# Side chain by side chain: a minibinder for a Streptomyces DUF2690 protein

The target is a DUF2690 domain-containing protein from Streptomyces, and the sequence here may cover just one domain of it. The starting design is a 75-residue minibinder. Every structure and binding effect described below is computed rather than measured.

Target sequence: MATGLLAGMLIGAPASQGEPLTRGSLTKCSGFECRNKDSQRMECHIGVWTAAAAKVDGVHLELRYSPRCGAAWARITEGQVGDTARVEGPHNHSAARSITYDRDTYSPMVEAPYPAAARACVVLKDGGKEVCTPQGGASPLPAAVTDESKP

Starting design: QGYDGEVEMPNMTLEQWKEFIESVIDQFIRSGMSKADILKFVRAFDREAKKHLSREDYREYKRESDRVLRENLGV

Modelled complex:
């Protein structure tokens, strides 16, 4: 009976937990650590900009980008219950959230550290249209100094 | 729906600007951005801060922005 204890304790662990080198990071998440996390809870929503935008049937869709977190998410406004905000990022990662009340929502984040790009999509309720922004992300210039963020 | 609103650059307080610029420079370094590109971004951020902060607050922000660049990039 003495040998059974050792066999259960040393199952091979994943070699790494991703990329963080220290926990002295200045943000609550950075890049891949932000995947599927809420931008407000992670404090990524401070100093954000619209990296790309689209409009469909009155619904406004924005790709929101956080340079301090290296992450992006989709924001929709003037929508209806059942409309879905979705963001697509590198490595085939995506995240989505549907409007369940009010006329707006935002998706969880995907990673988009410089120079990675992401794009936002809206899927209209009841099997409706899907429309996506162009790709956007970190650029050498903030969206406020380029015309790429203008609707 | 559960969206408290983002803090866009025109609405950031001085302390948010200081935290923002330090964390952004750190993120850019971690992502492998060149020194030249980091400086270009920071200059653009400094211009935005100048538009939205009082003269006194901008001076404090700029001291912090310059300190972070010096300490992390040697400029």
């Amino acid at each position: 009976m003495a040998t059974g204890l050792l066999a259960g304790m040393l199952i091979g662990a994943p070699a790494s937990q991703g990329e963080p080198l220290t926990r002295g990071s200045l943000t609550k998440c950075s890049g891949f650590e932000c995947r599927n996390k809420d931008s407000q809870r992670m404090e990524c929503h401070i100093g954000v900009w619209t990296a790309a935008a689209a409009k469909v049937d009155g619904v406004h869709l924005e790709l929101r980008y956080s340079p301090r977190c290296g992450a992006a998410w989709a924001r929709i406004t003037e929508g209806q219950v059942g409309d879905t905000a979705r963001v697509e990022g590198p490595h085939n990662h995506s995240a989505a959230r549907s409007i369940t009340y009010d006329r707006d929502t935002y998706s969880p984040m995907v990673e988009a550290p410089y120079p990675a790009a992401a794009r936002a999509c809206v899927v209209l309720k009841d099997g409706g249209k899907e429309v996506c922004t162009p790709q956007g992300g970190a650029s050498p210039l903030p969206a406020a100094v380029t015309d790429e963020s203008k609707p | 729906q559960g969206y408290d609103g983002e803090v866009e650059m025109p609405n950031m307080t001085l302390e948010q600007w200081k935290e923002f610029i330090e964390s952004v420079i750190d993120q850019f370094i971690r992502s492998g951005m060149s020194k030249a590109d980091i400086l270009k971004f920071v200059r653009a951020f400094d211009r935005e801060a100048k538009k939205h902060l009082s003269r006194e607050d901008y001076r404090e922000y700029k001291r912090e922005s310059d300190r972070v660049l010096r300490e992390n990039l040697g400029v």

The binder meets the target with its N-terminal loop and first two helices. In the loop, Q1 lies against target residues S98 to Y101, E6 and E8 form salt bridges with target R64, and the backbone of V7 hydrogen-bonds to the backbones of target H45 and G47.

Helix 1 crosses the target loop around P67 and R68, using E19, F20, S23, V24 and Q27. From helix 2, F41 rests on target P140 and L141, and F45 on target W49.

Each trial makes a few changes to the working design, the best one so far, and is compared with it. Changes always refer to binder residues.

## 1. What do M12E and F28M do?

Prediction: M12E with F28M gives a large predicted loss, and the variant cannot be placed reliably on the target.

M12, in the loop before helix 1, lies against target I46, while F28 has no consistent target partner. Glutamate puts a charge where a greasy side chain met isoleucine, which is a plausible cost. Losing the F28 ring could also disturb the binder's own packing.

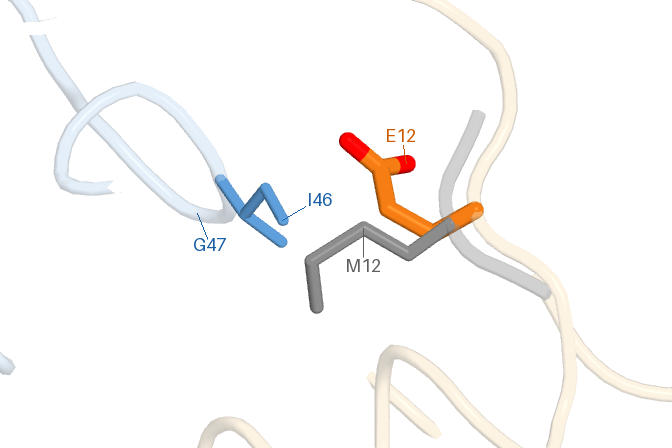
M12E near target I46 and G47, with the variant overlaid on the earlier pose, the old side chain gray, the new one orange and target residues blue. Each close-up shows one of several predicted models, with close polar atoms joined by dashes; the discussion ignores those that don't recur across predictions.

## 2. How do E8W and Q27L fare?

Prediction: With E8W and Q27L, predicted affinity falls sharply.

W8 trades the salt bridge to target R64 for packing against target V48, W49, T50 and R64. In helix 1, Q27 hydrogen-bonds to target S30 and fits against target R68, C69 and G70, whereas leucine keeps only C69. The added hydrophobic surface apparently fails to repay the lost polar interactions.

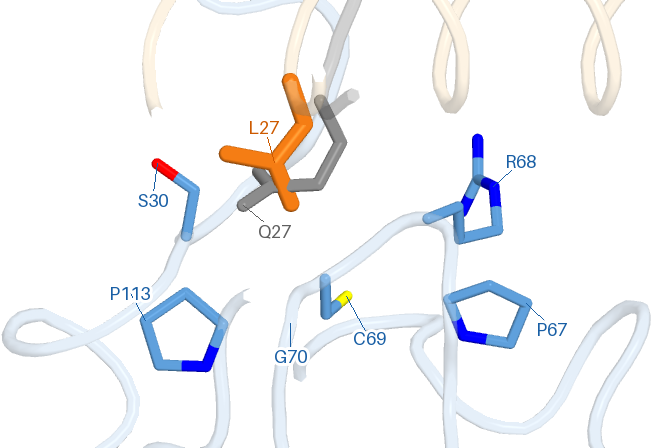
Q27L among target S30, P67 to G70, and P113.

## 3. What follows from G5S and A44L?

Prediction: G5S and A44L leave predicted affinity about the same, and neither is kept.

Loop position 5 hydrogen-bonds to target Q40 as either glycine or serine. In helix 2, leucine only grazes target V145, just as alanine does. Elsewhere, binder E6 gains a salt bridge to target R75 while binder Q1 loses some contacts, so small effects may cancel.

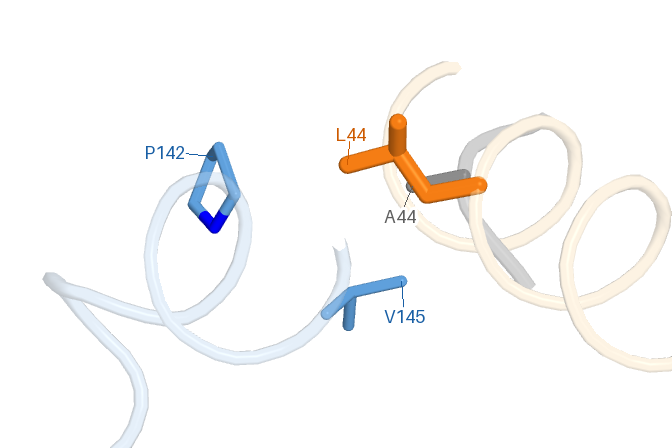
A44L beside target P142 and V145.

## 4. What happens with Q1E, E6D and V24D?

Prediction: Q1E, E6D and V24D are expected to reduce affinity greatly, and no trustworthy bound structure emerges.

The changes add a charge at the binder's tip, shorten the acid that pairs with target R64, and replace a valine nestled against target P67 and R68. Burying aspartate against proline could be costly, because a carboxylate resists giving up its water. This trial cannot single out any of the three, though.

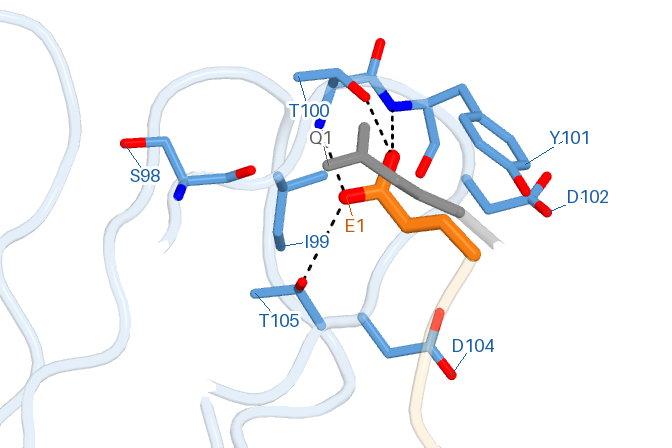
Q1E with target S98 to D102, D104 and T105.

## 5. How does the design respond to E22K, S23G and D26E?

Prediction: E22K, S23G and D26E bring a predicted loss.

E22 and D26 in helix 1 both lean on target L26, and their replacements make little or no contact with it. Glycine removes the S23 hydrogen bond to target R68, and binder E19 loses its salt bridge to that arginine too. A looser hold on these residues is a likely cause, and glycine may also destabilize the helix.

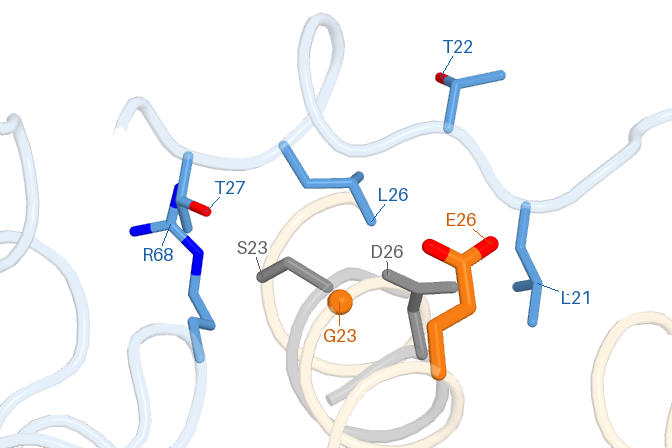
D26E and S23G near target L21, T22, L26, T27 and R68.

## 6. What is the effect of Q16N and E19D?

Prediction: Predicted affinity falls steeply with Q16N and E19D, and the binder's placement becomes uncertain.

Near the start of helix 1, Q16 touches target I46 and E19 forms a salt bridge with target R68. Each change keeps the functional group but shortens the side chain by one carbon. Reach may therefore matter here, although asparagine and aspartate are also poorer helix formers.

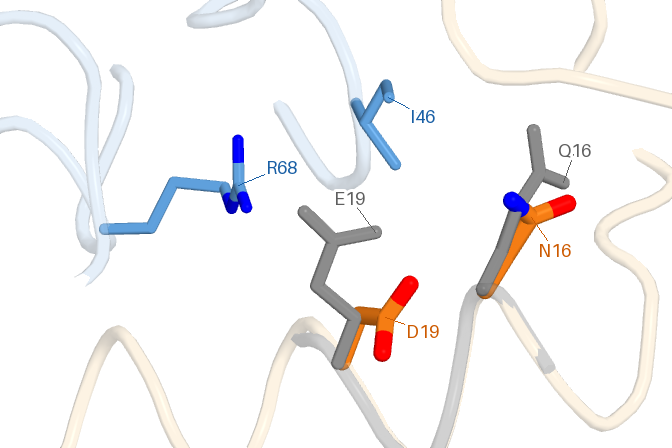
E19D and Q16N overlaid on the earlier pose, with target I46 and R68.

## 7. Where do D26S and M33R lead?

Prediction: D26S and M33R produce a large predicted loss.

In the loop after helix 1, R33 preserves methionine's contact with target Y114 and adds a hydrogen bond to its backbone. Serine at 26, however, lets go of target L26. The binder shifts, its E22 also leaves that leucine, and its Q27 loses the bond to target S30. The disruption along helix 1 seems to outweigh the new bond.

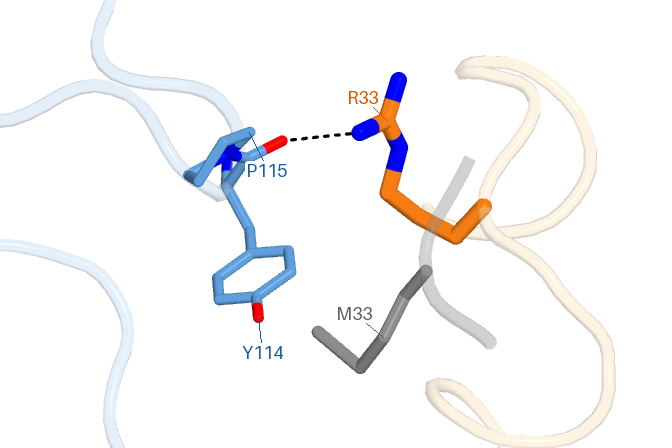
M33R next to target Y114 and P115.

## 8. What comes of E22D and F41D?

Prediction: E22D plus F41D is expected to reduce affinity severely, with no dependable binding arrangement.

F41 in helix 2 sits on target P140 and L141, a nonpolar patch that should suit a small charged residue poorly. E22D also shortens a side chain that reaches target L26, so either change could contribute.

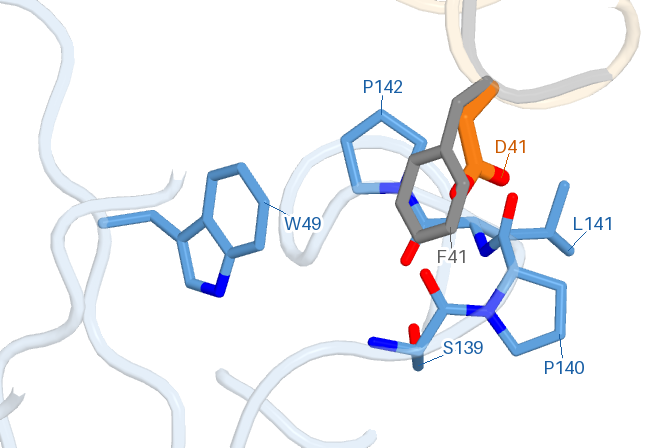
F41D superimposed on the earlier pose, with target W49 and S139 to P142.

## 9. How do S23Q and D26L play out?

Prediction: Predicted affinity is essentially unchanged by S23Q and D26L, so the starting design remains the working design.

Glutamine keeps the hydrogen bond to target R68, adds one to the backbone of target L26 and touches target T27. The binder's new leucine meets target G24 instead of target L26, and the binder moves. This stretch of helix 1 appears to allow another arrangement without rewarding it.

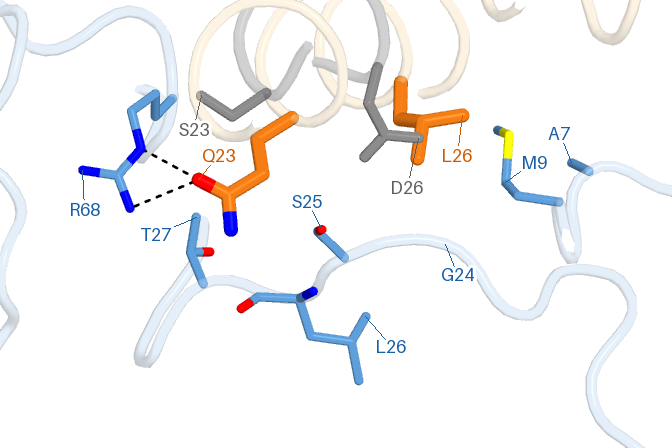
S23Q and D26L with target residues including G24 to T27 and R68.

## 10. What do G2I and Q16R bring?

Prediction: The result of G2I and Q16R is a predicted loss.

The backbone of G2 hydrogen-bonds to target Q40 and Y101, while isoleucine finds no lasting contact. R16 leaves target I46 for a salt bridge with target E43, and the binder repositions. A bulky, branched residue may fit the loop's tip badly, or the contact with target I46 may be worth more than the new charge pair.

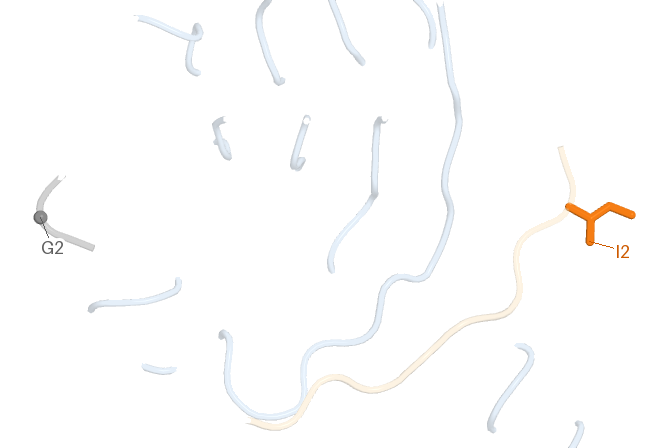
G2I with the old binder overlaid on the new pose and no target residue near enough to draw.

## 11. What happens with E22A and E48P?

Prediction: E22A and E48P make predicted affinity fall a long way.

Alanine only brushes target L26, where glutamate lay against it. E48 has just a glancing contact with target A144 and V145, so it has little to lose directly. Proline lacks the backbone NH that a helix needs, however, and a distorted helix 2 could explain why the binder sits differently.

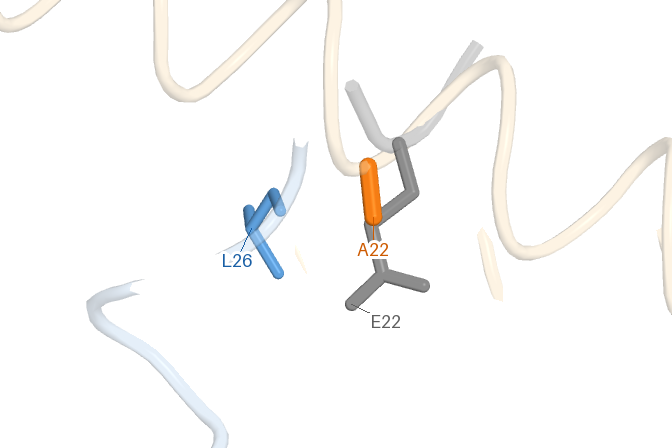
E22A beside target L26.

## 12. How do Q27M and F28M fare?

Prediction: Q27M and F28M are expected to reduce affinity.

M27 covers target R68, C69 and G70 as glutamine does, and touches target S30 without hydrogen-bonding to it. Position 28 has no regular target contact before or after. Together with trial 2, this suggests that the polar end of Q27 matters, though F28M could be acting through the binder's fold.

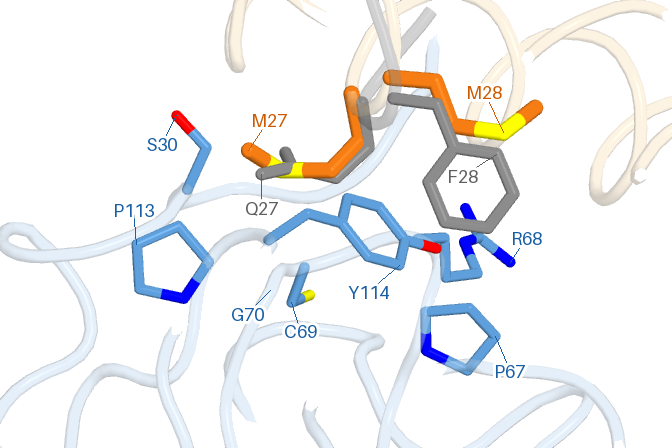
Q27M and F28M with target S30, P67 to G70, P113 and Y114.

## 13. What is the effect of G2N and H52Y?

Prediction: G2N and H52Y give a predicted gain, and both enter the working design.

N2 retains the backbone hydrogen bond to target Q40 but drops the one to target Y101. Position 52 in helix 2 has no steady partner on the target as either residue, so the local contacts do not explain the gain.

The effect may be indirect. Binder F45 now reaches target P67 and binder E48 meets target P142, even as Q1 gives up part of its hold.

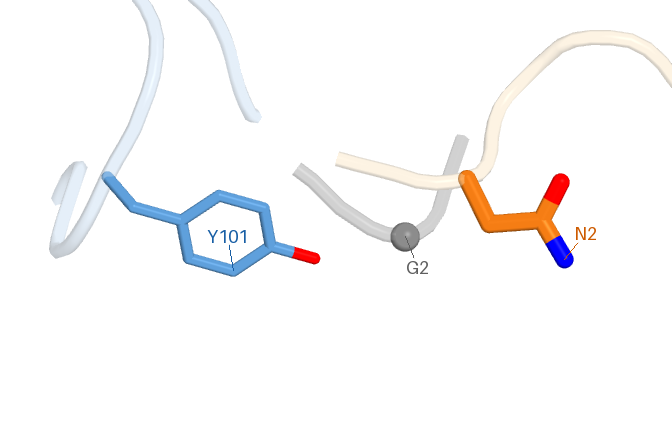
G2N near target Y101.

## 14. What follows from V7I, V24T and F41H?

Prediction: Predicted affinity rises with V7I, V24T and F41H, and all three are carried forward.

I7 packs against target H45 as well as I46 and keeps the backbone bond to target G47. T24, similar in shape to valine and uncharged, stays on target P67 and R68. F41, which in the working design lies against target Y114 and A138 to P140, becomes a histidine that hydrogen-bonds to the backbone of target A138 and touches target L141.

Any of these could supply the gain. Set beside the aspartates of trials 4 and 8, they suggest that positions 24 and 41 accept some polarity if the shape is roughly preserved.

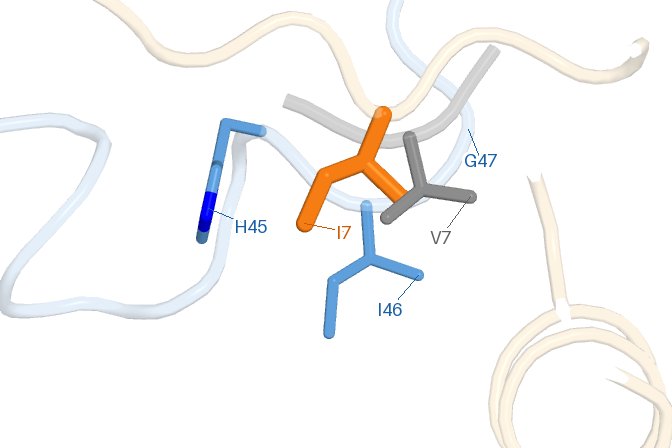
V7I alongside target H45, I46 and G47.

## 15. Where do Y3W and Q27Y lead?

Prediction: A large predicted loss follows Y3W and Q27Y.

W3 spreads across target R75, D104 and Y106 but loses a backbone bond to target Q40. Y27 gives up target S30, R68 and C69, lying against target G31, G70 and P113 instead. The ring may be too large for the glutamine's niche, and once again a loss accompanies removal of the bond to target S30.

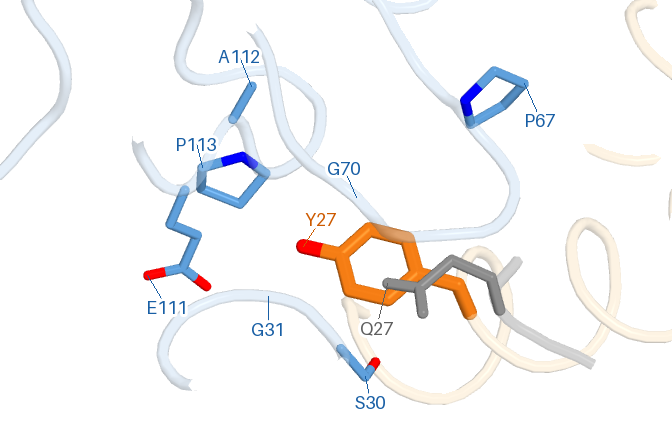
Q27Y among target S30, G31, P67, G70 and E111 to P113.

## 16. What do Y3F and H41Y do?

Prediction: Y3F and H41Y leave predicted affinity roughly level and are not adopted.

The binder shifts, and F3 loses the tyrosine's contacts with target Q40 and Y106. Y41 still hydrogen-bonds to the backbone of target A138 while packing against target W49, A138 and L141. Fuller packing at 41 may offset a looser N-terminus, or neither change may matter much.

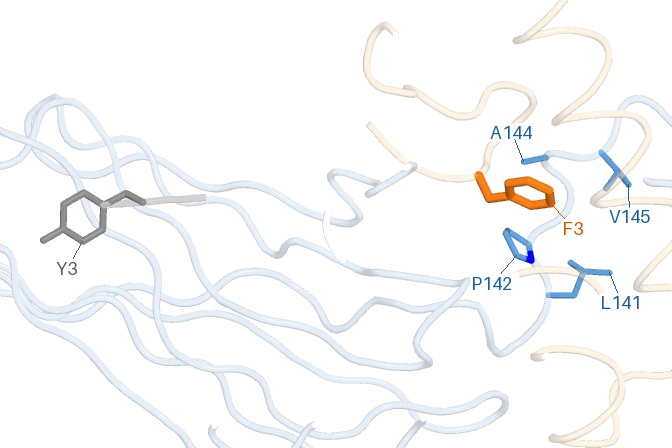
Y3F with the old binder overlaid on the new pose, near target L141, P142, A144 and V145.

## 17. How does the design respond to D4F and S23H?

Prediction: D4F and S23H are expected to reduce affinity substantially.

In the working design, D4 forms salt bridges with target R64 and R75 and a hydrogen bond with target W73. Phenylalanine keeps none of this. H23 maintains the bond to target R68 and adds contact with target L26 and T27. Removing an acid from a basic patch looks the likelier cause, though the two changes are not tested apart.

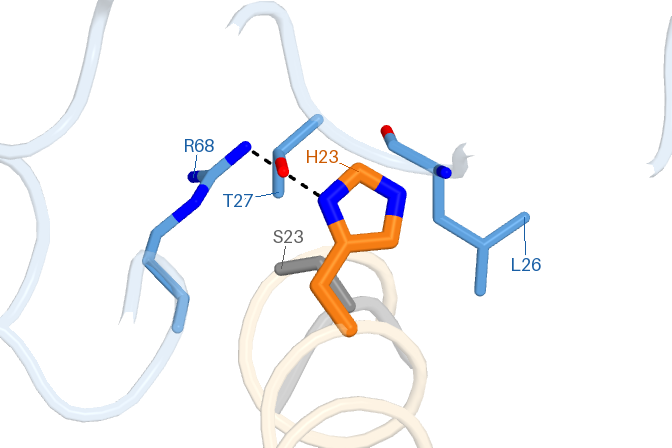
S23H with target L26, T27 and R68.

## 18. What comes of M12F and E48Q?

Prediction: With M12F and E48Q, predicted affinity falls.

Locally, both add something. F12 touches target I46 as well as G47, and Q48 gains a hydrogen bond to the backbone of target V145. But binder I7 loses its packing with target H45 and its backbone bond to target G47. One reading is that the rigid ring crowds the neighboring loop out of position.

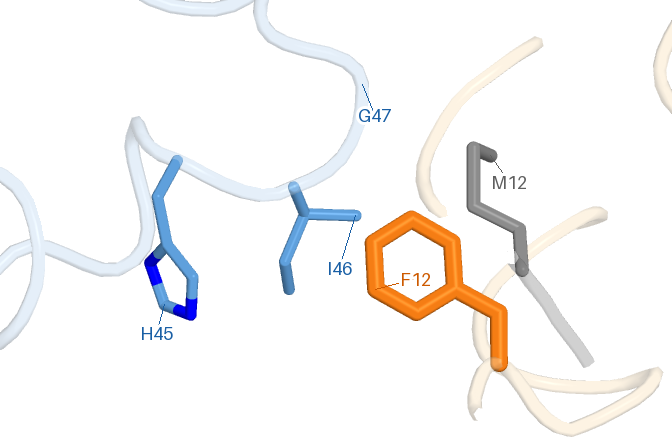
M12F beside target H45, I46 and G47.

## 19. How do E6D and F28Y play out?

Prediction: E6D and F28Y are expected to enhance affinity, and both join the working design.

E6 pairs with target R64 and R75, while the shorter D6 keeps the bridge to R64 and settles against target V48. Y28 rests on target P67, as the phenylalanine does. These modest differences do not clearly explain the gain. They do show that E6D, part of the large predicted loss in trial 4, is acceptable in this setting.

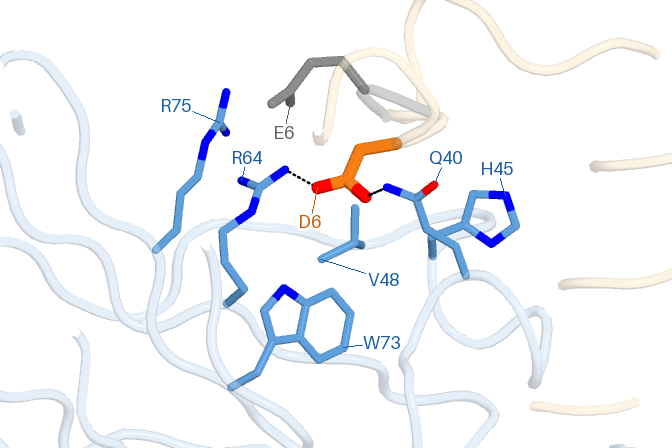
E6D with target Q40, H45, V48, R64, W73 and R75.

## The final design

The design from trial 19 is the best overall. It carries G2N, E6D, V7I, V24T, F28Y, F41H and H52Y, with a large predicted gain over the start and a confidently modelled interface.

Final design: QNYDGDIEMPNMTLEQWKEFIESTIDQYIRSGMSKADILKHVRAFDREAKKYLSREDYREYKRESDRVLRENLGV

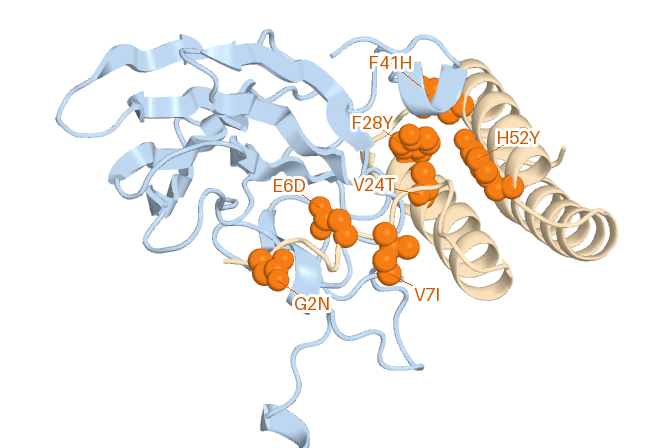
The whole final complex, with the target pale blue, the binder pale orange and side chains that differ from the start as orange spheres.

## What this target wants from a binder

Every trial combines changes, so preferences at single positions are inferences.

In the binder's N-terminal loop, the predictions favor acids facing target R64 and R75. D6 and E8 fill that role in the final design, and D4 does so in an earlier one. They also favor a branched hydrophobic residue at 7, with its backbone paired to target H45 and G47. M9 covers target W49, and flexible methionine fares better at 12 than the glutamate or phenylalanine variants.

Along helix 1, the predictions favor a close fit to target P67 through G70. That means glutamate at 19 and a hydrogen-bonding residue at 23 for target R68, aromatic rings at 20 and 28 for target P67, and a compact, uncharged residue at 24. Glutamine at 27 both packs and bonds to target S30, and every variant replacing it shows a predicted loss. The same is true of replacing Q16 or E22, which reach target I46 and L26 respectively.

On helix 2, the favored designs place rings at 41 and 45 against the patch around target W49 and L141, with room for a polar ring at 41.

The predictions argue against aspartate at 24 or 41, glycine or proline within the helices, shortening the side chains at 16 and 19 together, and swapping the loop's acids for large aromatics. Extra local contacts tend not to pay when they come at the expense of existing salt bridges and hydrogen bonds.